Mutating a minibinder against an Acidobacteriaceae PE domain-containing protein

The surface we are covering is a broad, largely hydrophobic stretch across several helices, bordered by an exposed strand edge. It belongs to a PE domain-containing protein from Acidobacteriaceae, and our sequence may represent just one domain of it.

Target: MSREINITVGSDTAATQLRQDFDELIARVNGDMMFQSIQADDPVSVEAAVTNAERSIDAHLREFTENGALQSLAGEIKQQFRESIEAQAKAAAQYAR

Starting binder: SKIFGNEKKIYINVGISFLLILGSLLQEKLEKQLKELKKELKKNKEKAKEIKKKIKIAEDLIEFFKEKIKGLRKKMRRLMAQ

The two are predicted to dock like this:
Amino acid sequence: MSREINITVGSDTAATQLRQDFDELIARVNGDMMFQSIQADDPVSVEAAVTNAERSIDAHLREFTENGALQSLAGEIKQQFRESIEAQAKAAAQYAR
Amino acid sequence: SKIFGNEKKIYINVGISFLLILGSLLQEKLEKQLKELKKELKKNKEKAKEIKKKIKIAEDLIEFFKEKIKGLRKKMRRLMAQ
């Protein structure tokens, strides 16, 4: 029986590496005032933001190609980011009514 | 226009949002693994010592991500307020 999840939890070494990788990602992102402005009622602007987010996710994960757990999450991260952007845009458009 | 000033625009910090999503996904998957490990512990008394060690590792990782997510959310709120 194989219990393949995207994260190896059974060793202190793997756990230490995962903590270190996540802290490194935080450090690479830290201090960045880079915001993407999105026109909430413009579908072209929303889709451009999703595309930019997906590109950024790929760029960040490219640095950790040896980390299979992080690589296997790429699709889920992209889907959740799309859903988050779309939800925020929908809420902003509805609030302004 | 149905939007007043900047309410028609939303601003997203792509890097911090990526980290929040990634951290939350990692936490969720670790919580699922923890549940499965606890079930396995009940079935395998002879291997209980090994499984308890894995449970501890998962619990510590879950707490790590919870604290990091909390910090990232606070940072995002501060940046959005500026």

This 82-residue minibinder pairs a strand with the target's edge and lays two helices against the rest. Every structure and binding effect you meet here is computed, and none is measured. Mutations are always in the binder, and each mutant is compared with the parent sequence, meaning the best design so far.

1. We begin with p.Tyr11His, p.Leu30Tyr and p.Phe64Gln, and predicted affinity decreases. On the strand, His11 still meets target Ser37, while in the first helix Tyr30 trades target Ile7 for Leu18. In the second helix, Gln64 gives up the phenylalanine's packing against target Arg19, Phe22 and Asp23. That is a plausible cause, though the three mutations are not separated.

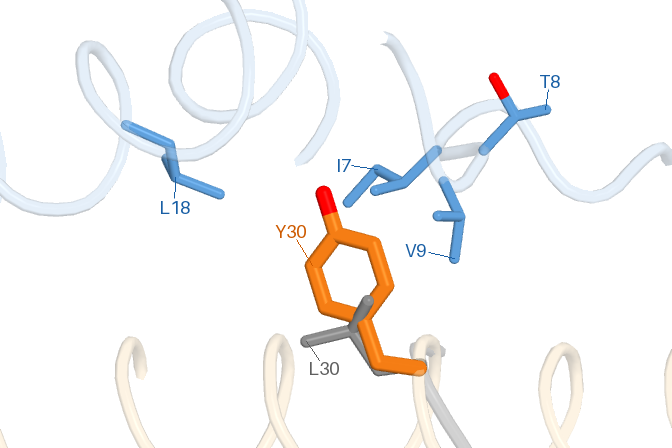
The p.Leu30Tyr site, with the old side chain gray, the new one orange, and target Ile7, Thr8, Val9 and Leu18 blue. The close-ups each come from a single predicted structure, whose polar contacts are dashed; only those that persist from model to model count as bonds in the text.

2. Combining p.Lys2Phe with p.Asn13His is expected to enhance affinity. Phe2, like the lysine, makes no lasting contact. His13, in the loop after the strand, stays against target Phe35 and adds a hydrogen bond to the backbone of target Asp32. That bond may help, but credit belongs to the pair, and both enter the parent sequence.

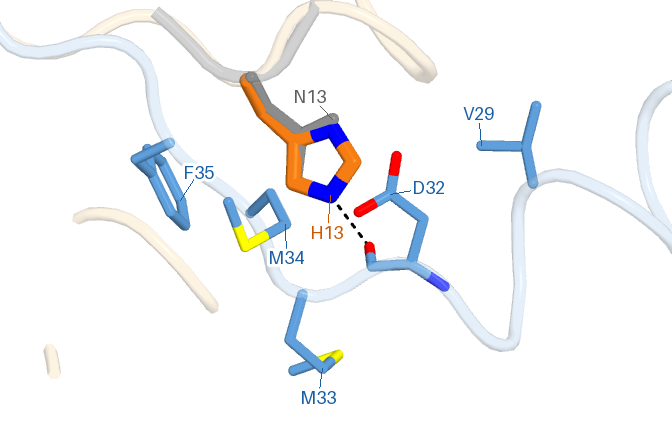
The p.Asn13His site with target Asp32, Met33, Met34 and Phe35.

3. With p.Leu19Phe, computed binding goes down sharply. Either side chain reaches from the first helix to target Phe22, Leu25, Ile26 and Val29. But notice the neighbors: binder Ile12, Phe18 and Leu22 each lose a hydrophobic contact. The ring is probably too bulky for this spot and disturbs the packing around it.

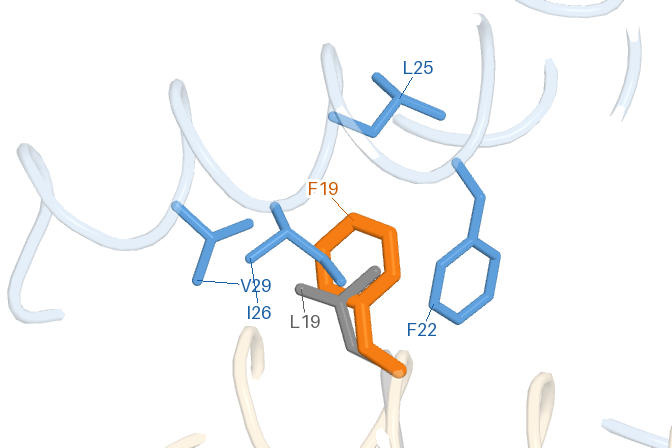
The p.Leu19Phe site with target Phe22, Leu25, Ile26 and Val29.

4. The mutation p.Leu25Ile is predicted to be advantageous. This first-helix position keeps target Glu76, Ile77 and Gln80 and now reaches Leu73 as well. Isoleucine is the same size as leucine but branches closer to the backbone, which seems to suit this face of the target helix. We carry it forward.

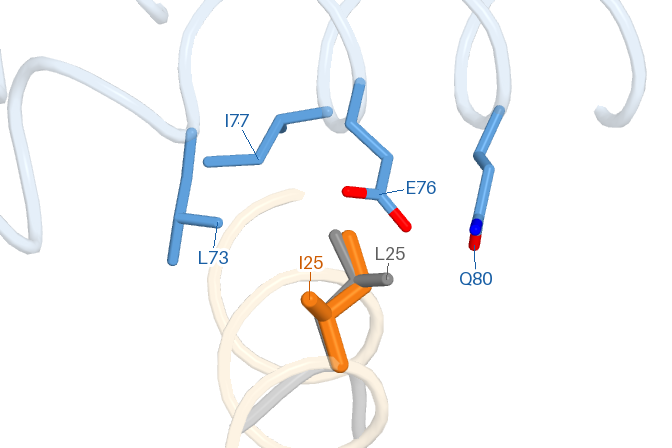
The p.Leu25Ile site with target Leu73, Glu76, Ile77 and Gln80.

5. Next come p.Phe64Leu and p.Lys75Arg, and predicted affinity decreases steeply. Arg75 preserves the lysine's hydrogen bond to target Asn30. Leu64 keeps target Arg19 but loses Phe22 and Asp23. Hydrophobicity alone may not replace the ring's broad face, although the arginine could share the blame.

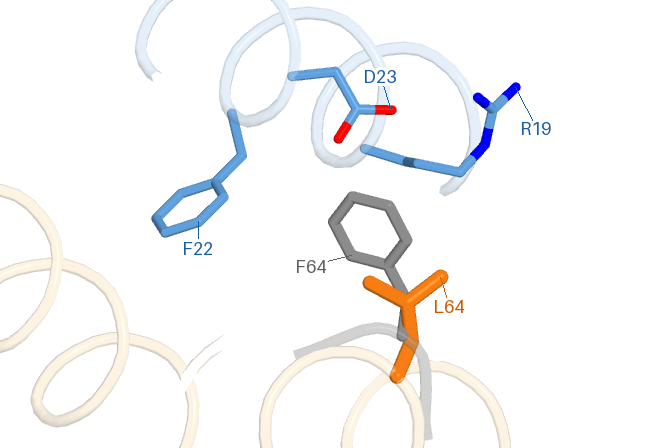
The p.Phe64Leu site with target Arg19, Phe22 and Asp23.

6. On its own, p.Tyr11Leu is expected to reduce affinity greatly. Leucine keeps the tyrosine's contact with target Ser37 and even adds Phe35, so the contacts do not explain the result. One possibility is that tyrosine better supports the paired strands.

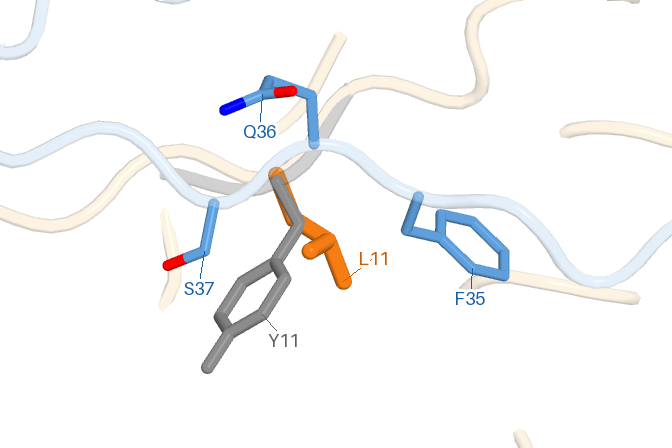
The p.Tyr11Leu site with target Phe35, Gln36 and Ser37.

7. The mutant carrying p.Tyr11Ile and p.Leu72Tyr is far inferior by the score. Ile11 shifts from target Ser37 to Phe35. In the second helix, Tyr72 touches target Ile26 where leucine touched Phe22, and binder Lys75 loses its hydrogen bond to target Asn30. Either mutation could be responsible. Isoleucine is comfortable in strands, so if position 11 is the cause, strand preference alone is not enough.

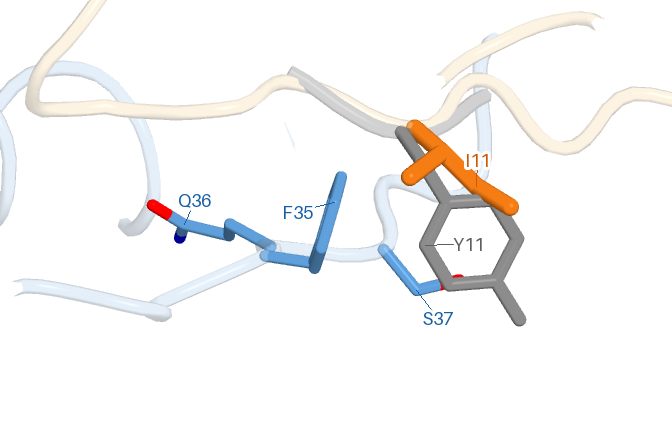
The p.Tyr11Ile site with target Phe35, Gln36 and Ser37.

8. For p.Ile12Val with p.Leu22Met, computed binding falls a long way. Val12 maintains the strand's backbone bond to target Gln36 and still touches Phe81, but loses Ile38, Ile85 and Gln88. Met22, in the first helix, retains the leucine's partners and adds target Leu25. The shorter valine may leave a gap, or the flexible methionine may fit less well.

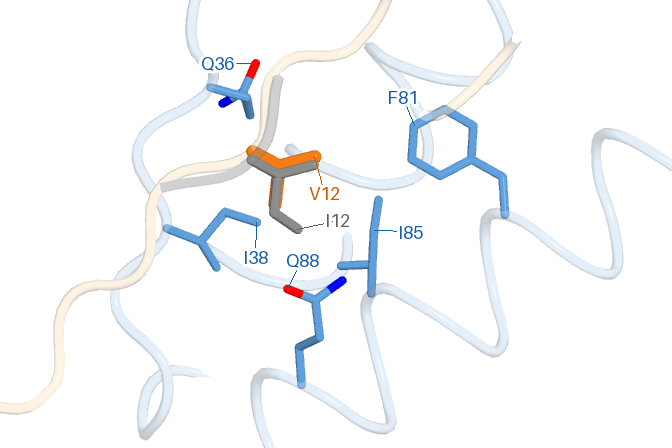
The p.Ile12Val site with target Gln36, Ile38, Phe81, Ile85 and Gln88.

9. Together, p.Val14Thr and p.Lys75Arg are predicted to be very damaging. Thr14, at the start of the first helix, stays on target Phe81 but loses a backbone hydrogen bond to target Met34. Its hydroxyl may be unwelcome in this nonpolar setting. Arg75 again bonds to target Asn30, and since it appears in two poor mutants, we cannot clear it.

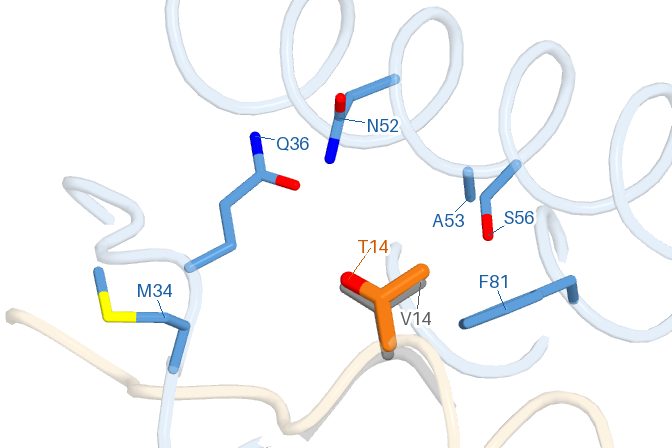
The p.Val14Thr site with target Met34, Gln36, Ala53 and Phe81.

10. Now take p.Ile12Trp, p.Phe18Leu and p.Lys29Glu, for which predicted affinity decreases heavily. Trp12 exchanges target Ile38 for Ser84. In the first helix, the new Leu18 gains target Phe81 but loses target Leu25 and Leu61, while Glu29 gives up target Leu73 and the salt bridge to Glu76. Reshaping two hydrophobic side chains may spoil the fit, but no single cause is isolated.

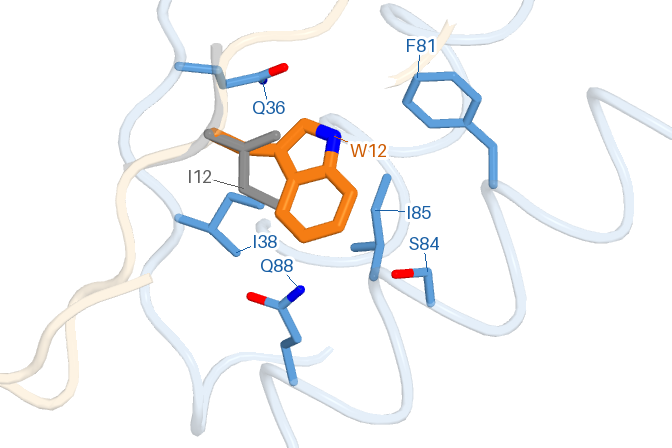
The p.Ile12Trp site with target Ile38, Phe81, Ser84, Ile85 and Gln88.

11. With p.Lys8Gly, p.Ser17Thr and p.Gln33Arg, predicted affinity increases. Gly8, just before the strand, loses target Ala96 but keeps the backbone bond to Ala40. Thr17 sits on target Phe81, as serine did. Arg33 leaves target Thr8 for Ile5 and Asn6, hydrogen bonding to the latter. Its long side chain may help secure the target's amino terminus, though the gain belongs to the trio, and all three join the parent sequence.

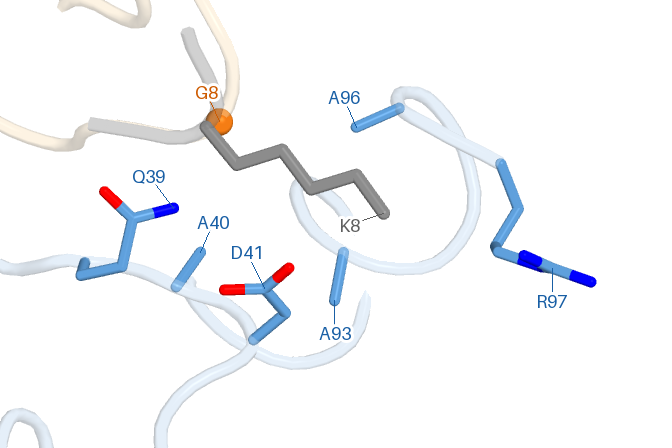
The p.Lys8Gly site with target Gln39, Ala40, Asp41 and Ala96.

12. The pairing of p.Lys9Glu and p.Leu61Val is expected to reduce affinity substantially. On the strand, Glu9 replaces packing against target Gln39 with a hydrogen bond to Ser37. In the second helix, Val61 keeps target Ala15 and Arg19, while binder Arg33 loses its hold on target Ile5 and Asn6. Valine's poorer fit to helices, or added negative charge against an acidic target, might contribute.

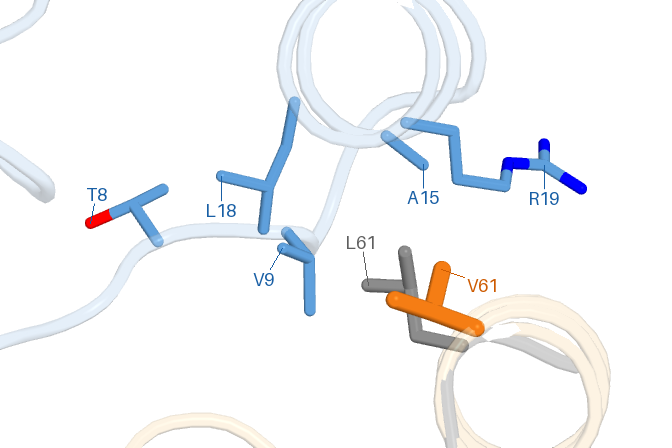
The p.Leu61Val site with target Val9, Ala15, Leu18 and Arg19.

13. The mutation p.Gly8Glu is predicted to be tolerated, with essentially no change. Glu8 keeps the backbone bond to target Ala40, and adds a hydrogen bond with target Gln39 and contact with Ala96. Those extras bring no evident benefit, suggesting that this loop position works mainly through its backbone. Glycine stays.

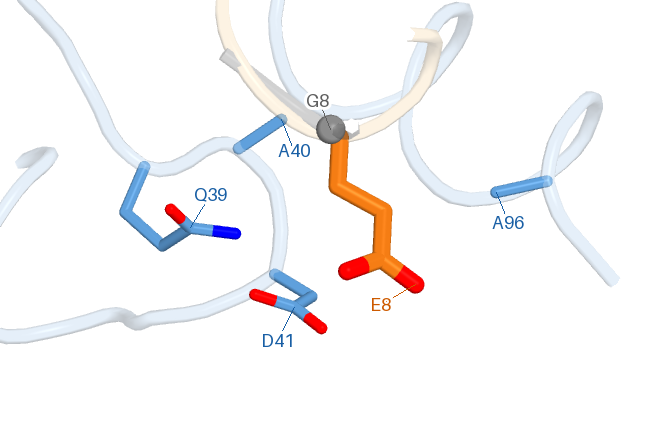
The p.Gly8Glu site with target Gln39, Ala40 and Ala96.

14. Introducing p.Lys9Met and p.Ile12Gln leaves computed binding about level. Met9 extends the lysine's contact with target Gln39 to Ser37 and Ile38. Gln12 loses target Ile38 and Ile85 but keeps Phe81 and makes an additional hydrogen bond to Gln36. Gains may offset losses, so position 12 need not be hydrophobic, at least alongside Met9. We keep the parent sequence.

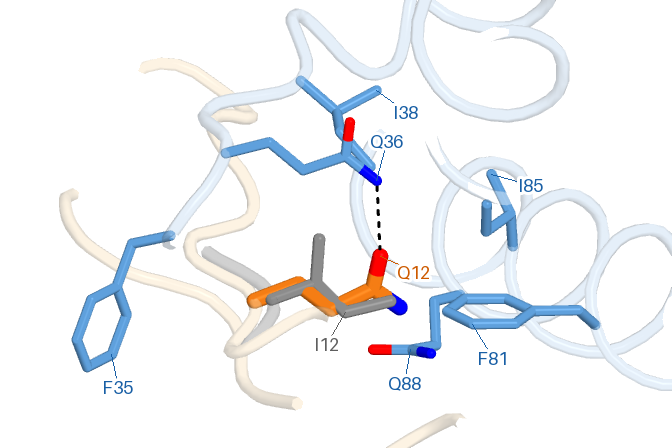
The p.Ile12Gln site with target Gln36, Ile38, Phe81 and Ile85.

15. With p.Lys54Phe, predicted affinity is practically unchanged. Lysine and phenylalanine both reach from the second helix to target Gly10, and binder Ala58 now touches target Val9. This edge of the interface apparently offers no pocket to reward a ring, and the lysine remains.

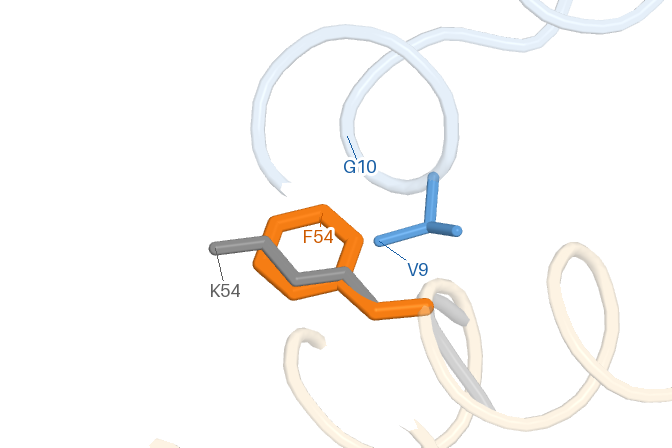
The p.Lys54Phe site with target Val9 and Gly10.

16. The mutant with p.Val14Ile, p.Ile57Leu and p.Phe64Glu is predicted to bind much more weakly. Ile14 adds target Gln36 and Ala53, while Leu57, in the second helix, loses target Val9 and Ser11. Glu64 forms a salt bridge with target Arg19 but abandons Phe22 and Asp23. Every mutant lacking Phe64 has fared worse, which points to the ring, although it is never changed alone.

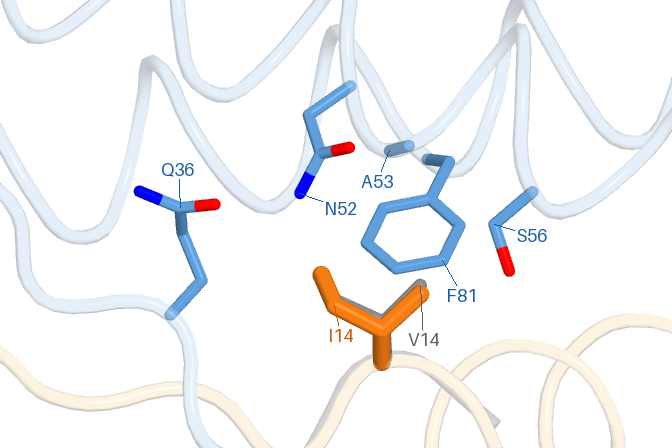
The p.Val14Ile site with target Gln36, Ala53 and Phe81.

17. We return to p.Lys29Glu, now by itself, and computed binding holds about steady. Glu29 keeps target Met1 and Ile5 but loses Leu73 and the salt bridge to Glu76. Exposed salt bridges often contribute little, because water competes for the charges. This suggests that the other two mutations drive the loss in mutant 10, although the parent sequence differs. Lys29 stays.

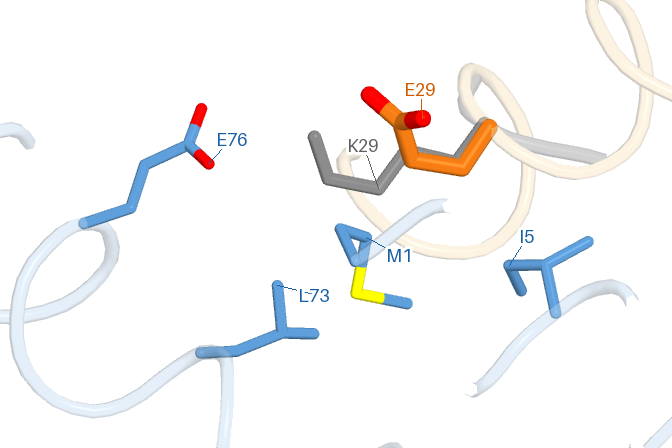
The p.Lys29Glu site with target Met1, Ile5, Leu73 and Glu76.

18. Here, p.Lys53Arg and p.Phe65Arg are predicted to be severely damaging. The mutant cannot be placed reliably on the target, so its contacts are unknown. In the parent sequence's second helix, Lys53 has no stable partner, whereas Phe65 rests on target Leu18 and Phe22. Putting a charge into that hydrophobic patch is the likelier cause.

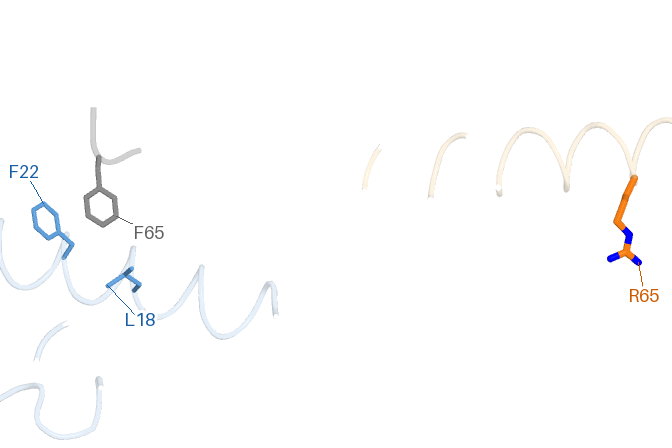
The p.Phe65Arg site, with the mutant laid onto the parent sequence's pose beside target Leu18 and Phe22.

The best design overall is mutant 11, which carries p.Lys2Phe, p.Lys8Gly, p.Asn13His, p.Ser17Thr, p.Leu25Ile and p.Gln33Arg. Its predicted binding is far better than that of the starting binder, and its interface is modelled with confidence.

Final binder: SFIFGNEGKIYIHVGITFLLILGSILQEKLEKRLKELKKELKKNKEKAKEIKKKIKIAEDLIEFFKEKIKGLRKKMRRLMAQ

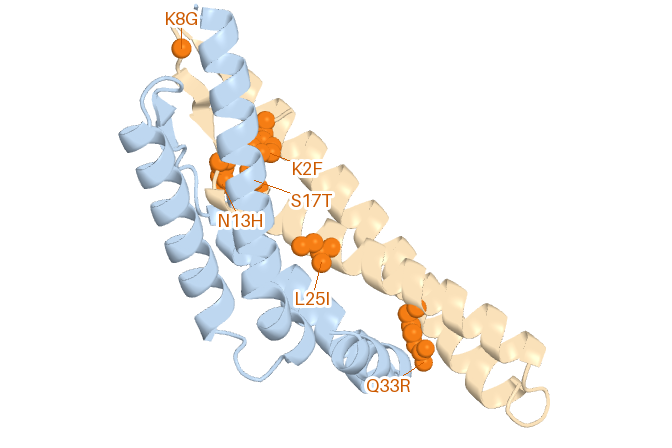
The whole final complex, with the target pale blue, the binder pale orange, and side chains that differ from the start as orange spheres.

So what does this target want? The predictions favor a strand whose positions 8, 10 and 12 pair with the backbone of target Ala40, Ile38 and Gln36. Tyrosine is preferred at 11, and isoleucine at 12, with glutamine tolerated alongside Met9.

In the helices, they favor closely fitted hydrophobic side chains: leucine rather than phenylalanine at binder position 19, and isoleucine at 25, against target Leu73 and Ile77. With less certainty, since the mutations come in groups, they favor keeping binder Val14, Phe18, Leu22 and Leu61, and the rings of Phe64 and Phe65 beside target Phe22. Around the rim, hydrogen bonds from binder His13 and Arg33 accompany predicted gains, while positions 8, 29 and 54 accept very different side chains.

What the predictions discourage is crowding position 19, putting an aliphatic residue at 11 and, probably, removing the ring at 64 or burying a charge at 65. An extra contact or salt bridge is no guarantee of better computed binding.